# Nanobody design against a bacterial TetR-type protein

The surface this nanobody covers is a helical face of a bacterial HTH tetR-type domain-containing protein, where aromatic and aliphatic side chains lie among polar and charged ones. All structures and binding changes here come from computer predictions of the interface, with nothing measured.

Target sequence: MTEPTDQNLTKGARTAARIMDVAESLFAEQGYEGTSLRQIAAGAGIQEPGLYNHFGSKQGLYEAVLFRGLNPMAEAMTERLGAAVGLRDYTDLPAKMTDLLLEHPQMAALFHQALQGNADSVGNQLVQGWLDNLFIQGMASIEHMGGAESDKETLALNVIAMFNLVTGYFLSTRIFESLVDGDITSSDNVRRQKILLRKVIRAMLIN

Starting nanobody: EVQLVESGGGVVQPGGSLRLSCVASRITDDDYIMAWYRQTPGNQRDWLATIFPGGAKMYADSVKGRFTVSRDNAKNTVYLQMNSLRPEDTALYYCRDFITGYWGQGTLVTVSS

Modelled complex:
Amino acid sequence: MTEPTDQNLTKGARTAARIMDVAESLFAEQGYEGTSLRQIAAGAGIQEPGLYNHFGSKQGLYEAVLFRGLNPMAEAMTERLGAAVGLRDYTDLPAKMTDLLLEHPQMAALFHQALQGNADSVGNQLVQGWLDNLFIQGMASIEHMGGAESDKETLALNVIAMFNLVTGYFLSTRIFESLVDGDITSSDNVRRQKILLRKVIRAMLIN
Amino acid sequence: EVQLVESGGGVVQPGGSLRLSCVASRITDDDYIMAWYRQTPGNQRDWLATIFPGGAKMYADSVKGRFTVSRDNAKNTVYLQMNSLRPEDTALYYCRDFITGYWGQGTLVTVSS
Repeated sequence: MTEPTDQNLTKGARTAARIMDVAESLFAEQGYEGTSLRQIAAGAGIQEPGLYNHFGSKQGLYEAVLFRGLNPMAEAMTERLGAAVGLRDYTDLPAKMTDLLLEHPQMAALFHQALQGNADSVGNQLVQGWLDNLFIQGMASIEHMGGAESDKETLALNVIAMFNLVTGYFLSTRIFESLVDGDITSSDNVRRQKILLRKVIRAMLIN
Repeated sequence: EVQLVESGGGVVQPGGSLRLSCVASRITDDDYIMAWYRQTPGNQRDWLATIFPGGAKMYADSVKGRFTVSRDNAKNTVYLQMNSLRPEDTALYYCRDFITGYWGQGTLVTVSS
């Protein structure tokens, strides 16, 4: 299936995408509470009422931005965990998540901000719900592969650790540059990260 | 446990319309995020549309302008209105509660001349 080009998109679709891009950057830099619809509208080159026509509210826009980042990851998780037939399907999942986040690297900051917000916030519920699904599917996968008797606390810590390794990579640009004067997201470093992720998840699954 | 039941699928000619329904049981508030997907044989499920508690709606580029998602909170029901249907829209259509990750069983849509 071919993605439409910019020339094939309607004016409304291009405007919605631009609003979400601006919102993603501002939410990542300033947080949800520190970002106003006026700032987003100005950054997108539109008036504030135009924003309401597309998303209904600041919360609606925030939910849409989070969903845009989470949905491809949720789809990849369902494909690899729901119908998994071998160990490689499980050990390649974090590498796939890394590739998806490379398309929207600021989403890592948004995910962590959402988790640190109020427990009742929609952002917290979205990200935490996604992690809960990974936990449930991870437990089912362990049982399928021979029924390791890991307690649920250990599985939860493993899921949280993998989430932090995948997302924390994208939060570490300044530290990496300081340590080795390099770009953490270069193709060579992405390959190094994926090798590390495969080692860690294999150790969690096999012992 | 959330149960999702899709309905409204059927056979329709190209250019026709269908409205799919997804009834969500055991959801006790209006803060769910409901998404529609479709799947053809041998392929991954493709995301189509999502409706959020805050009123936002999102659509995949392949269906923008033809499909509309809507919600009736009193009935715990989400709808997918599909217009200007094409043969390539033939698929098994699913709804999903994105927060819990539960899927419905699917409803088949066939678009054929």

Residues are numbered sequentially along each chain, without an antibody numbering scheme. Each round mutates the running best, initially the starting nanobody, which cannot be placed on the target with confidence.

## Round 1: Gly55Ile and Ala56Gly

These mutations add a branched side chain at one CDR2 position and remove a methyl group from the next. Neither original residue has known contacts. The variant is predicted to bind worse and is dropped. Its placement is also uncertain, so no contact explains the loss.

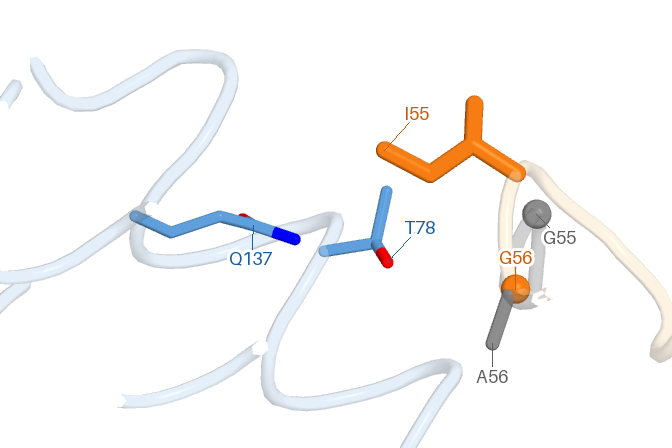
Gly55Ile and Ala56Gly near target Thr78 and Gln137, with the old binder overlaid on the new pose; in close-ups, old side chains are gray, new ones orange and target residues blue. These views use one predicted model apiece and draw its polar contacts as dashes; the text counts only contacts that most of the models share.

## Round 2: Phe98Met and Thr100Ser

In CDR3, where contacts are likewise unknown, an aromatic ring becomes a flexible chain and a threonine loses its methyl. Predicted affinity is lower, and the pair is discarded. With the binder still unplaced, neither mutation can be singled out.

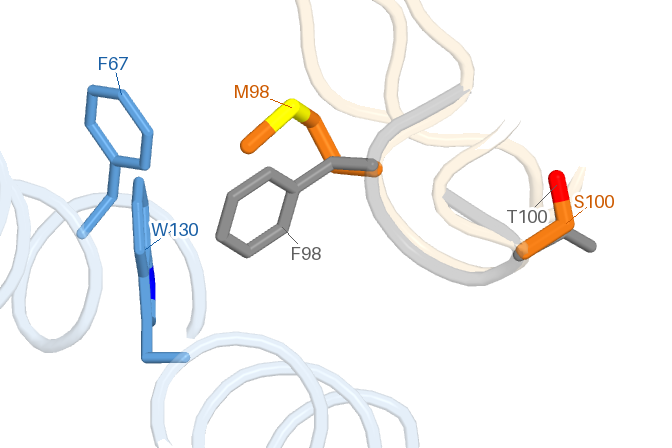
Phe98Met and Thr100Ser near target Phe67 and Trp130, with the old binder overlaid on the new pose.

## Round 3: Gly101Thr

Gly101 in CDR3, with no established partner, gains a branched polar side chain. The result is a poorer predicted binder and is set aside. Threonine allows fewer backbone shapes than glycine, but no dependable pose shows whether that matters.

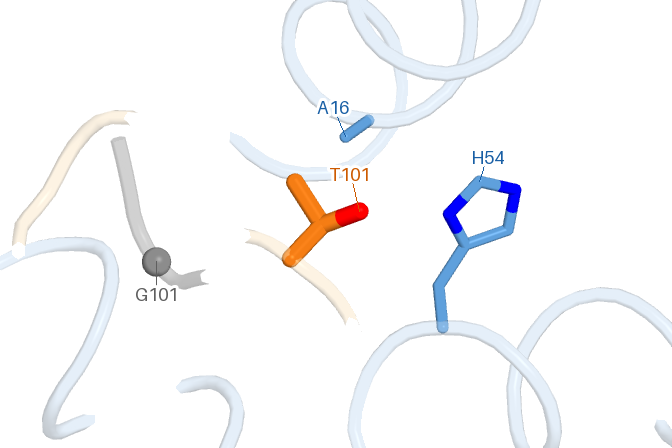
Gly101Thr near target Ala16 and His54, with the old binder overlaid on the new pose.

## Round 4: Thr50Asn

An amide replaces the hydroxyl and methyl of CDR2 Thr50, whose contacts are undetermined. Predicted binding is reduced, so threonine stays. The complex remains too uncertain to suggest why.

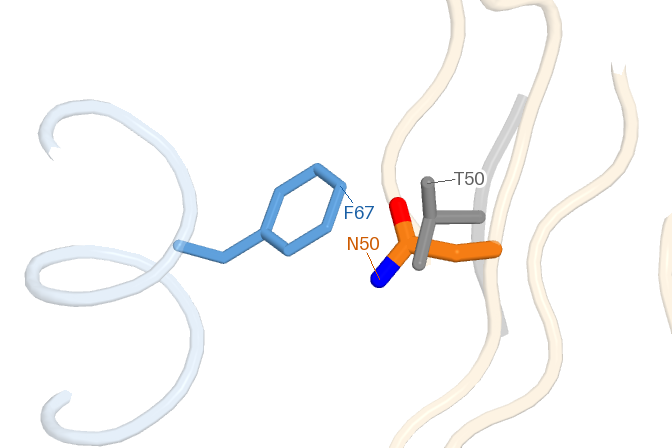
Thr50Asn with target Phe67.

## Round 5: Phe98Thr

Phe98, which has no reliably assigned neighbors, shrinks to a small polar residue. This variant is predicted to bind worse and is not kept. Losing hydrophobic surface could be the cause, though no trustworthy pose supports the idea.

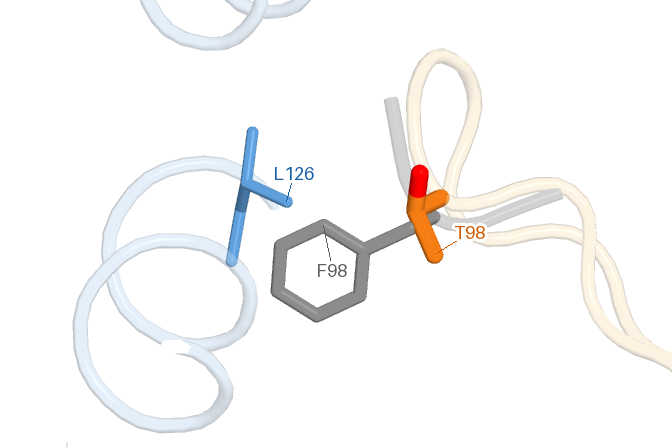
Phe98Thr near target Leu126, with the old binder overlaid on the new pose.

## Round 6: Gly54Gln and Arg96Trp

CDR2 gains a long polar side chain while CDR3 trades a positive charge for an aromatic ring. Contacts are unknown at both positions. The pair gives lower predicted affinity and is dropped, with the placement unresolved and the two effects inseparable.

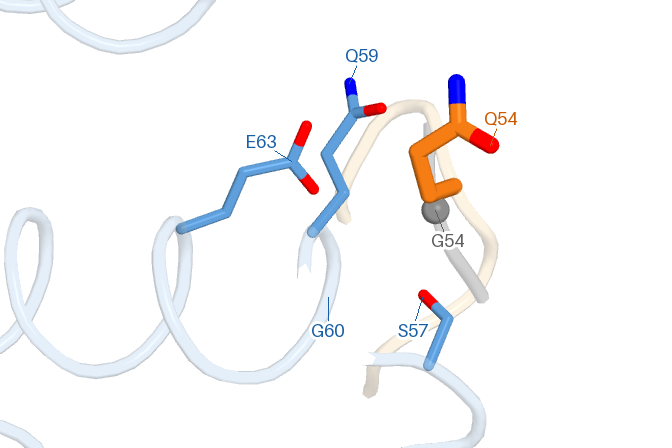
Gly54Gln with target Ser57, Gln59, Gly60 and Glu63.

## Round 7: Phe52Leu

CDR2 Phe52, with no defined contacts, becomes a smaller, nonaromatic hydrophobic residue. The variant is predicted to bind far better and becomes the running best.

The binder now has a credible pose, with Leu52 resting against target Glu63, Ala64 and Phe67. Leucine probably fills a space too tight for the rigid ring, letting the surrounding loop settle onto the helix.

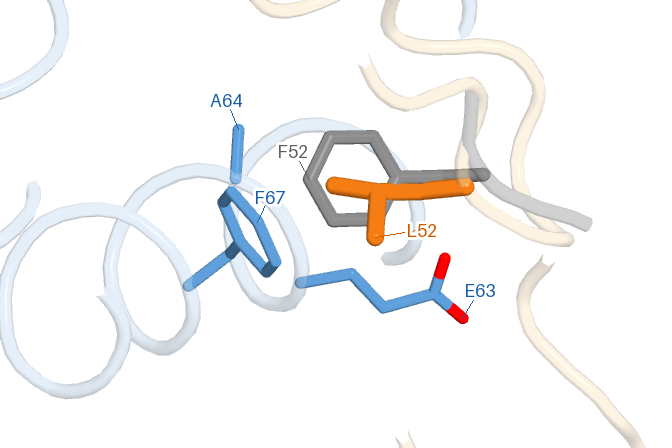
Phe52Leu with target Glu63, Ala64 and Phe67.

## Round 8: Gly54Ser and Ala56Val

Both CDR2 residues grow slightly. Gly54 hydrogen-bonds to target Glu63 through its backbone, while Ala56 only grazes target Phe55, Gly60 and Ala64. Predicted binding is improved, and both mutations carry forward.

Ser54 keeps the backbone bond and adds a side-chain bond to Glu63, whose carboxylate is a good partner for a hydroxyl. Val56 sits more fully against target Phe55 and Gly60. Elsewhere, framework Gln44 gains a hydrogen bond to target Glu79. Either mutation, or both, could account for the gain.

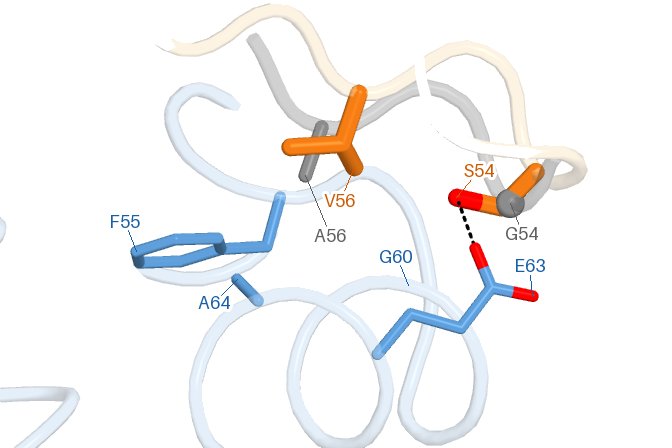
Gly54Ser and Ala56Val with target Phe55, Gly60, Glu63 and Ala64.

## Round 9: Phe98Leu and Ile99Val

Two CDR3 side chains get smaller. Phe98 lies against target Phe67, Leu70, Asn71, Ala74 and Leu126, whereas Ile99 just brushes target Gln125, Gly129 and Asn133. The variant is a much poorer predicted binder and is discarded.

It can no longer be placed reliably. Removing the ring from a broad, mostly hydrophobic patch is the likelier cause, but this round cannot separate the mutations.

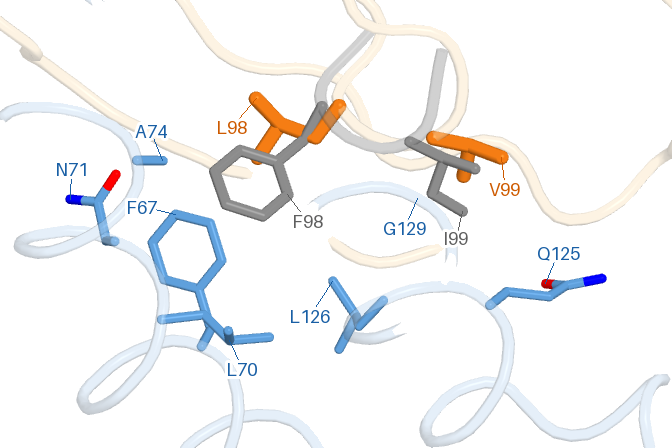
Phe98Leu and Ile99Val with target Phe67, Leu70, Asn71, Ala74, Gln125, Leu126 and Gly129, the variant overlaid on the earlier design's pose.

## Round 10: Phe98Trp

The ring that meets target Phe67, Leu70, Asn71, Ala74 and Leu126 becomes a larger indole. Predicted affinity is higher, and Trp98 joins the running best.

Tryptophan keeps the four hydrophobic partners and hydrogen-bonds to Asn71, although binder Gln44 loses its bond to target Glu79. A broad ring with an NH donor seems suited to a greasy patch with a polar edge. A preference for aromatic bulk also fits the losses in the methionine, threonine and leucine variants.

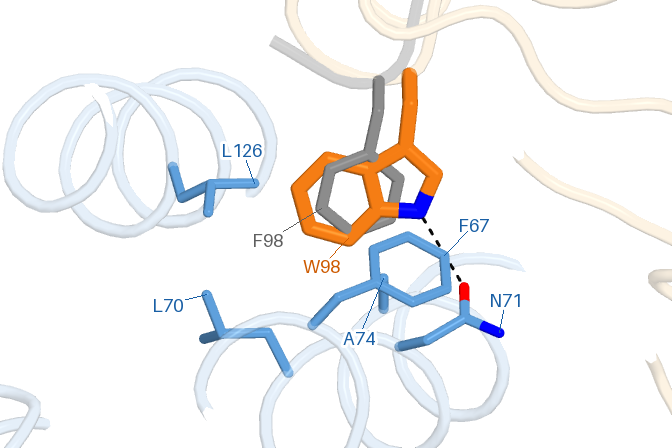
Phe98Trp with target Phe67, Leu70, Asn71, Ala74 and Leu126.

## Round 11: Gly101Asn

Gly101, in only glancing contact with target Asn133, gains an amide side chain. Predicted binding is essentially unchanged, so glycine stays.

Asn101 makes fuller contact with Asn133, but framework Trp47 loses its contact with target Asn71 and its backbone hydrogen bond to target Glu75. The gain and losses may cancel.

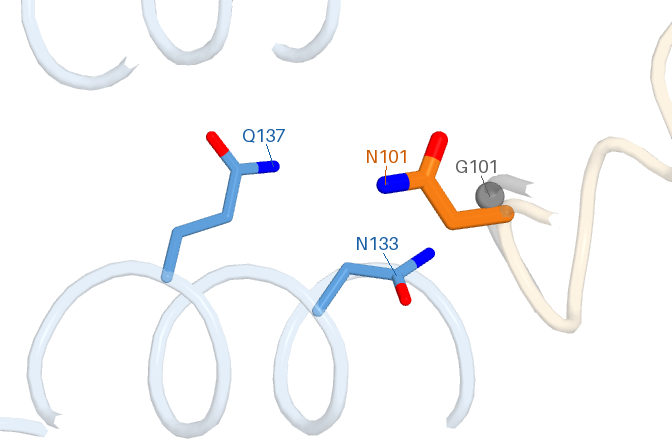
Gly101Asn with target Asn133 and Gln137.

## Round 12: Pro53Ser

Serine replaces the CDR2 proline that leans against target Glu63 and Val122. The variant is predicted to bind about as well as the running best and is not adopted.

Ser53 bonds to Glu63 through both its side chain and its backbone, which now has the NH that proline lacks. Binder Met58 also reaches target Met20. These additions may only offset the loss of proline's rigidity and its Val122 contact.

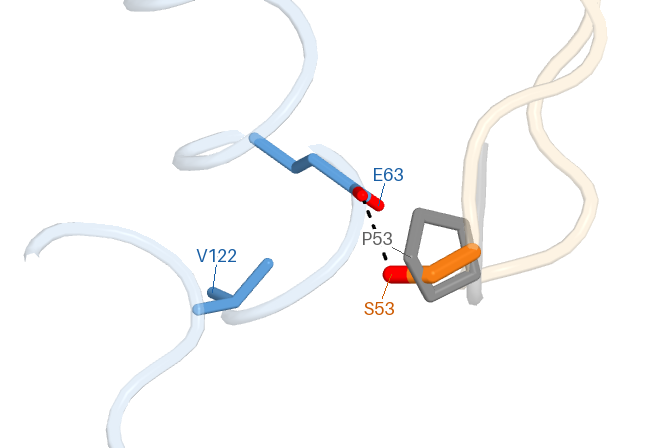
Pro53Ser with target Glu63 and Val122.

## Round 13: Val56Asp

A carboxylate replaces the CDR2 valine that covers target Phe55 and Gly60. Predicted affinity is far lower, and valine is retained.

Asp56 hydrogen-bonds to the backbone of target Gly56 but gives up both of valine's contacts. Binder Tyr37 and Arg96 gain bonds to target Glu75 and Thr78, respectively, while Trp47 loses its backbone bond to Glu75. The new bonds probably cannot repay the cost of stripping water from a charge beside a nonpolar patch.

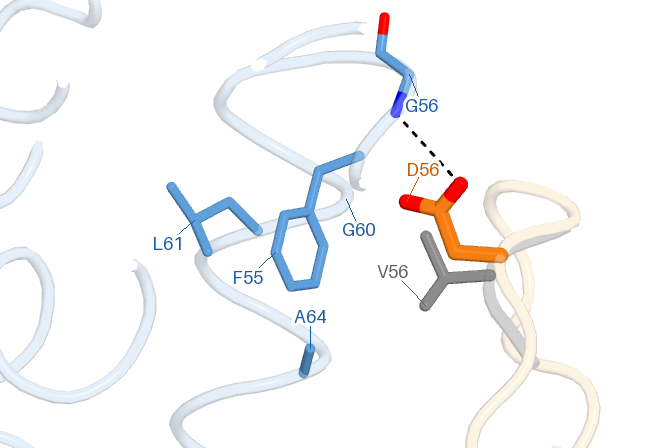
Val56Asp with target Phe55, Gly56, Gly60, Leu61 and Ala64.

## Round 14: Pro53Ser and Ile99Val

Pro53 touches target Glu63 and Val122. In the running best, Ile99 now lies against target Gln125 and Leu126, with a backbone hydrogen bond to target Asn133. Mutating both leaves predicted binding about the same, and neither change is kept.

Ser53 again bonds twice to Glu63, while Val99 keeps only the backbone bond. Since Pro53Ser alone is neutral, the side-chain contacts of Ile99 appear dispensable. This points to Phe98Leu as the main problem in round 9, though valine is now paired with Trp98.

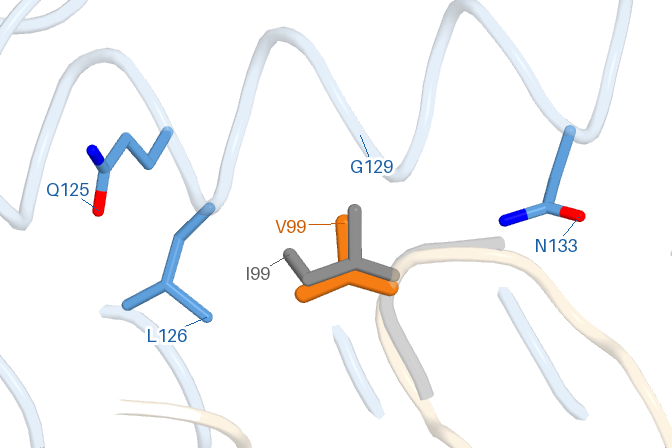
Ile99Val with target Gln125, Leu126, Gly129 and Asn133.

## Round 15: Thr50Asp

CDR2 Thr50, which sits against target Phe67, becomes negatively charged. The variant is predicted to bind much worse and is dropped.

The binder adopts a different pose, in which Asp50 touches target Leu87 and hydrogen-bonds to its backbone. A strongly polar group probably suits the Phe67 ring less well than threonine with its methyl, which would also fit the loss with asparagine in round 4.

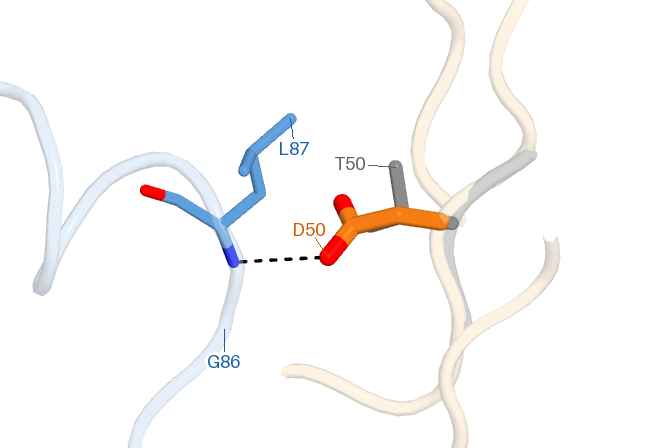
Thr50Asp near target Gly86 and Leu87, with the old binder overlaid on the new pose.

## Round 16: Val56Tyr

A large aromatic side chain replaces the valine beside target Phe55 and Gly60. The result is a poorer predicted binder and is not carried forward.

Tyr56 still meets target Phe55 but exchanges Gly60 for Ala64. The ring may be too bulky to sit as close to the helix as valine does.

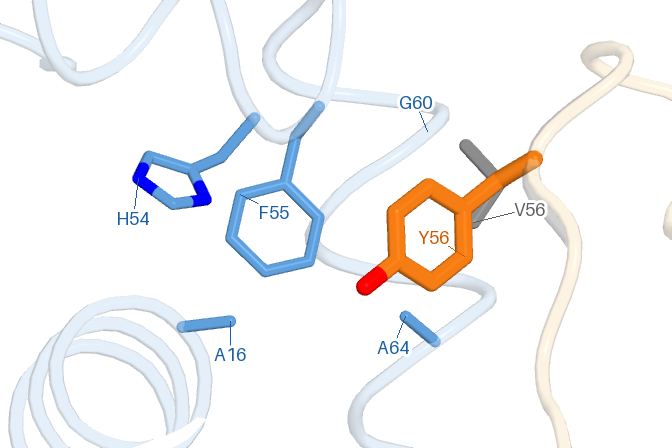
Val56Tyr with target Ala16, His54, Phe55, Gly60 and Ala64.

## The resulting design

The best design overall comes from round 10 and carries Phe52Leu, Gly54Ser, Ala56Val and Phe98Trp. It is predicted to bind far better than the starting nanobody, and its interface is modelled with confidence.

Final nanobody: EVQLVESGGGVVQPGGSLRLSCVASRITDDDYIMAWYRQTPGNQRDWLATILPSGVKMYADSVKGRFTVSRDNAKNTVYLQMNSLRPEDTALYYCRDWITGYWGQGTLVTVSS

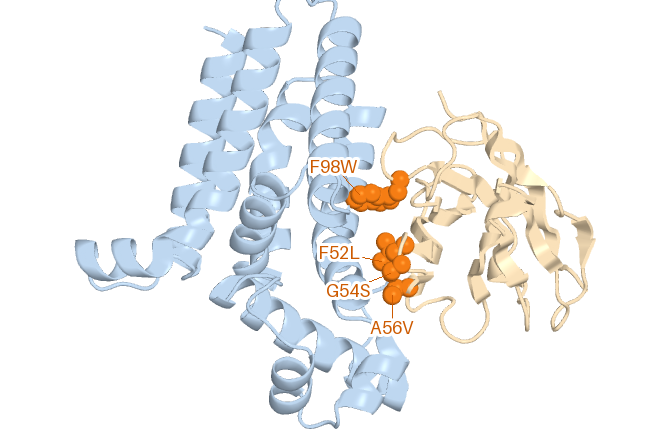
The whole final complex, with the target pale blue, the binder pale orange and side chains that differ from the start as orange spheres.

## What the target wants from a binder

The predictions favor hydrophobic cover around target Phe67, supplied by binder Trp47, Thr50, Leu52, Met58 and Trp98. Leucine is strongly preferred to phenylalanine at binder position 52. Position 98 favors a large aromatic, with tryptophan covering target Leu70, Ala74 and Leu126 while bonding to Asn71.

Beside this core, the predictions favor a compact hydrophobic residue at binder position 56, against target Phe55 and Gly60, together with serine at 54 bonding to target Glu63. Binder positions 53, 99 and 101 tolerate serine, valine and asparagine, respectively, without benefit.

The changes to avoid are aspartate at binder position 50 or 56, asparagine at 50, tyrosine at 56 and loss of the ring at 98. On this surface, extra hydrogen bonds bring no predicted gain when they replace close nonpolar contact.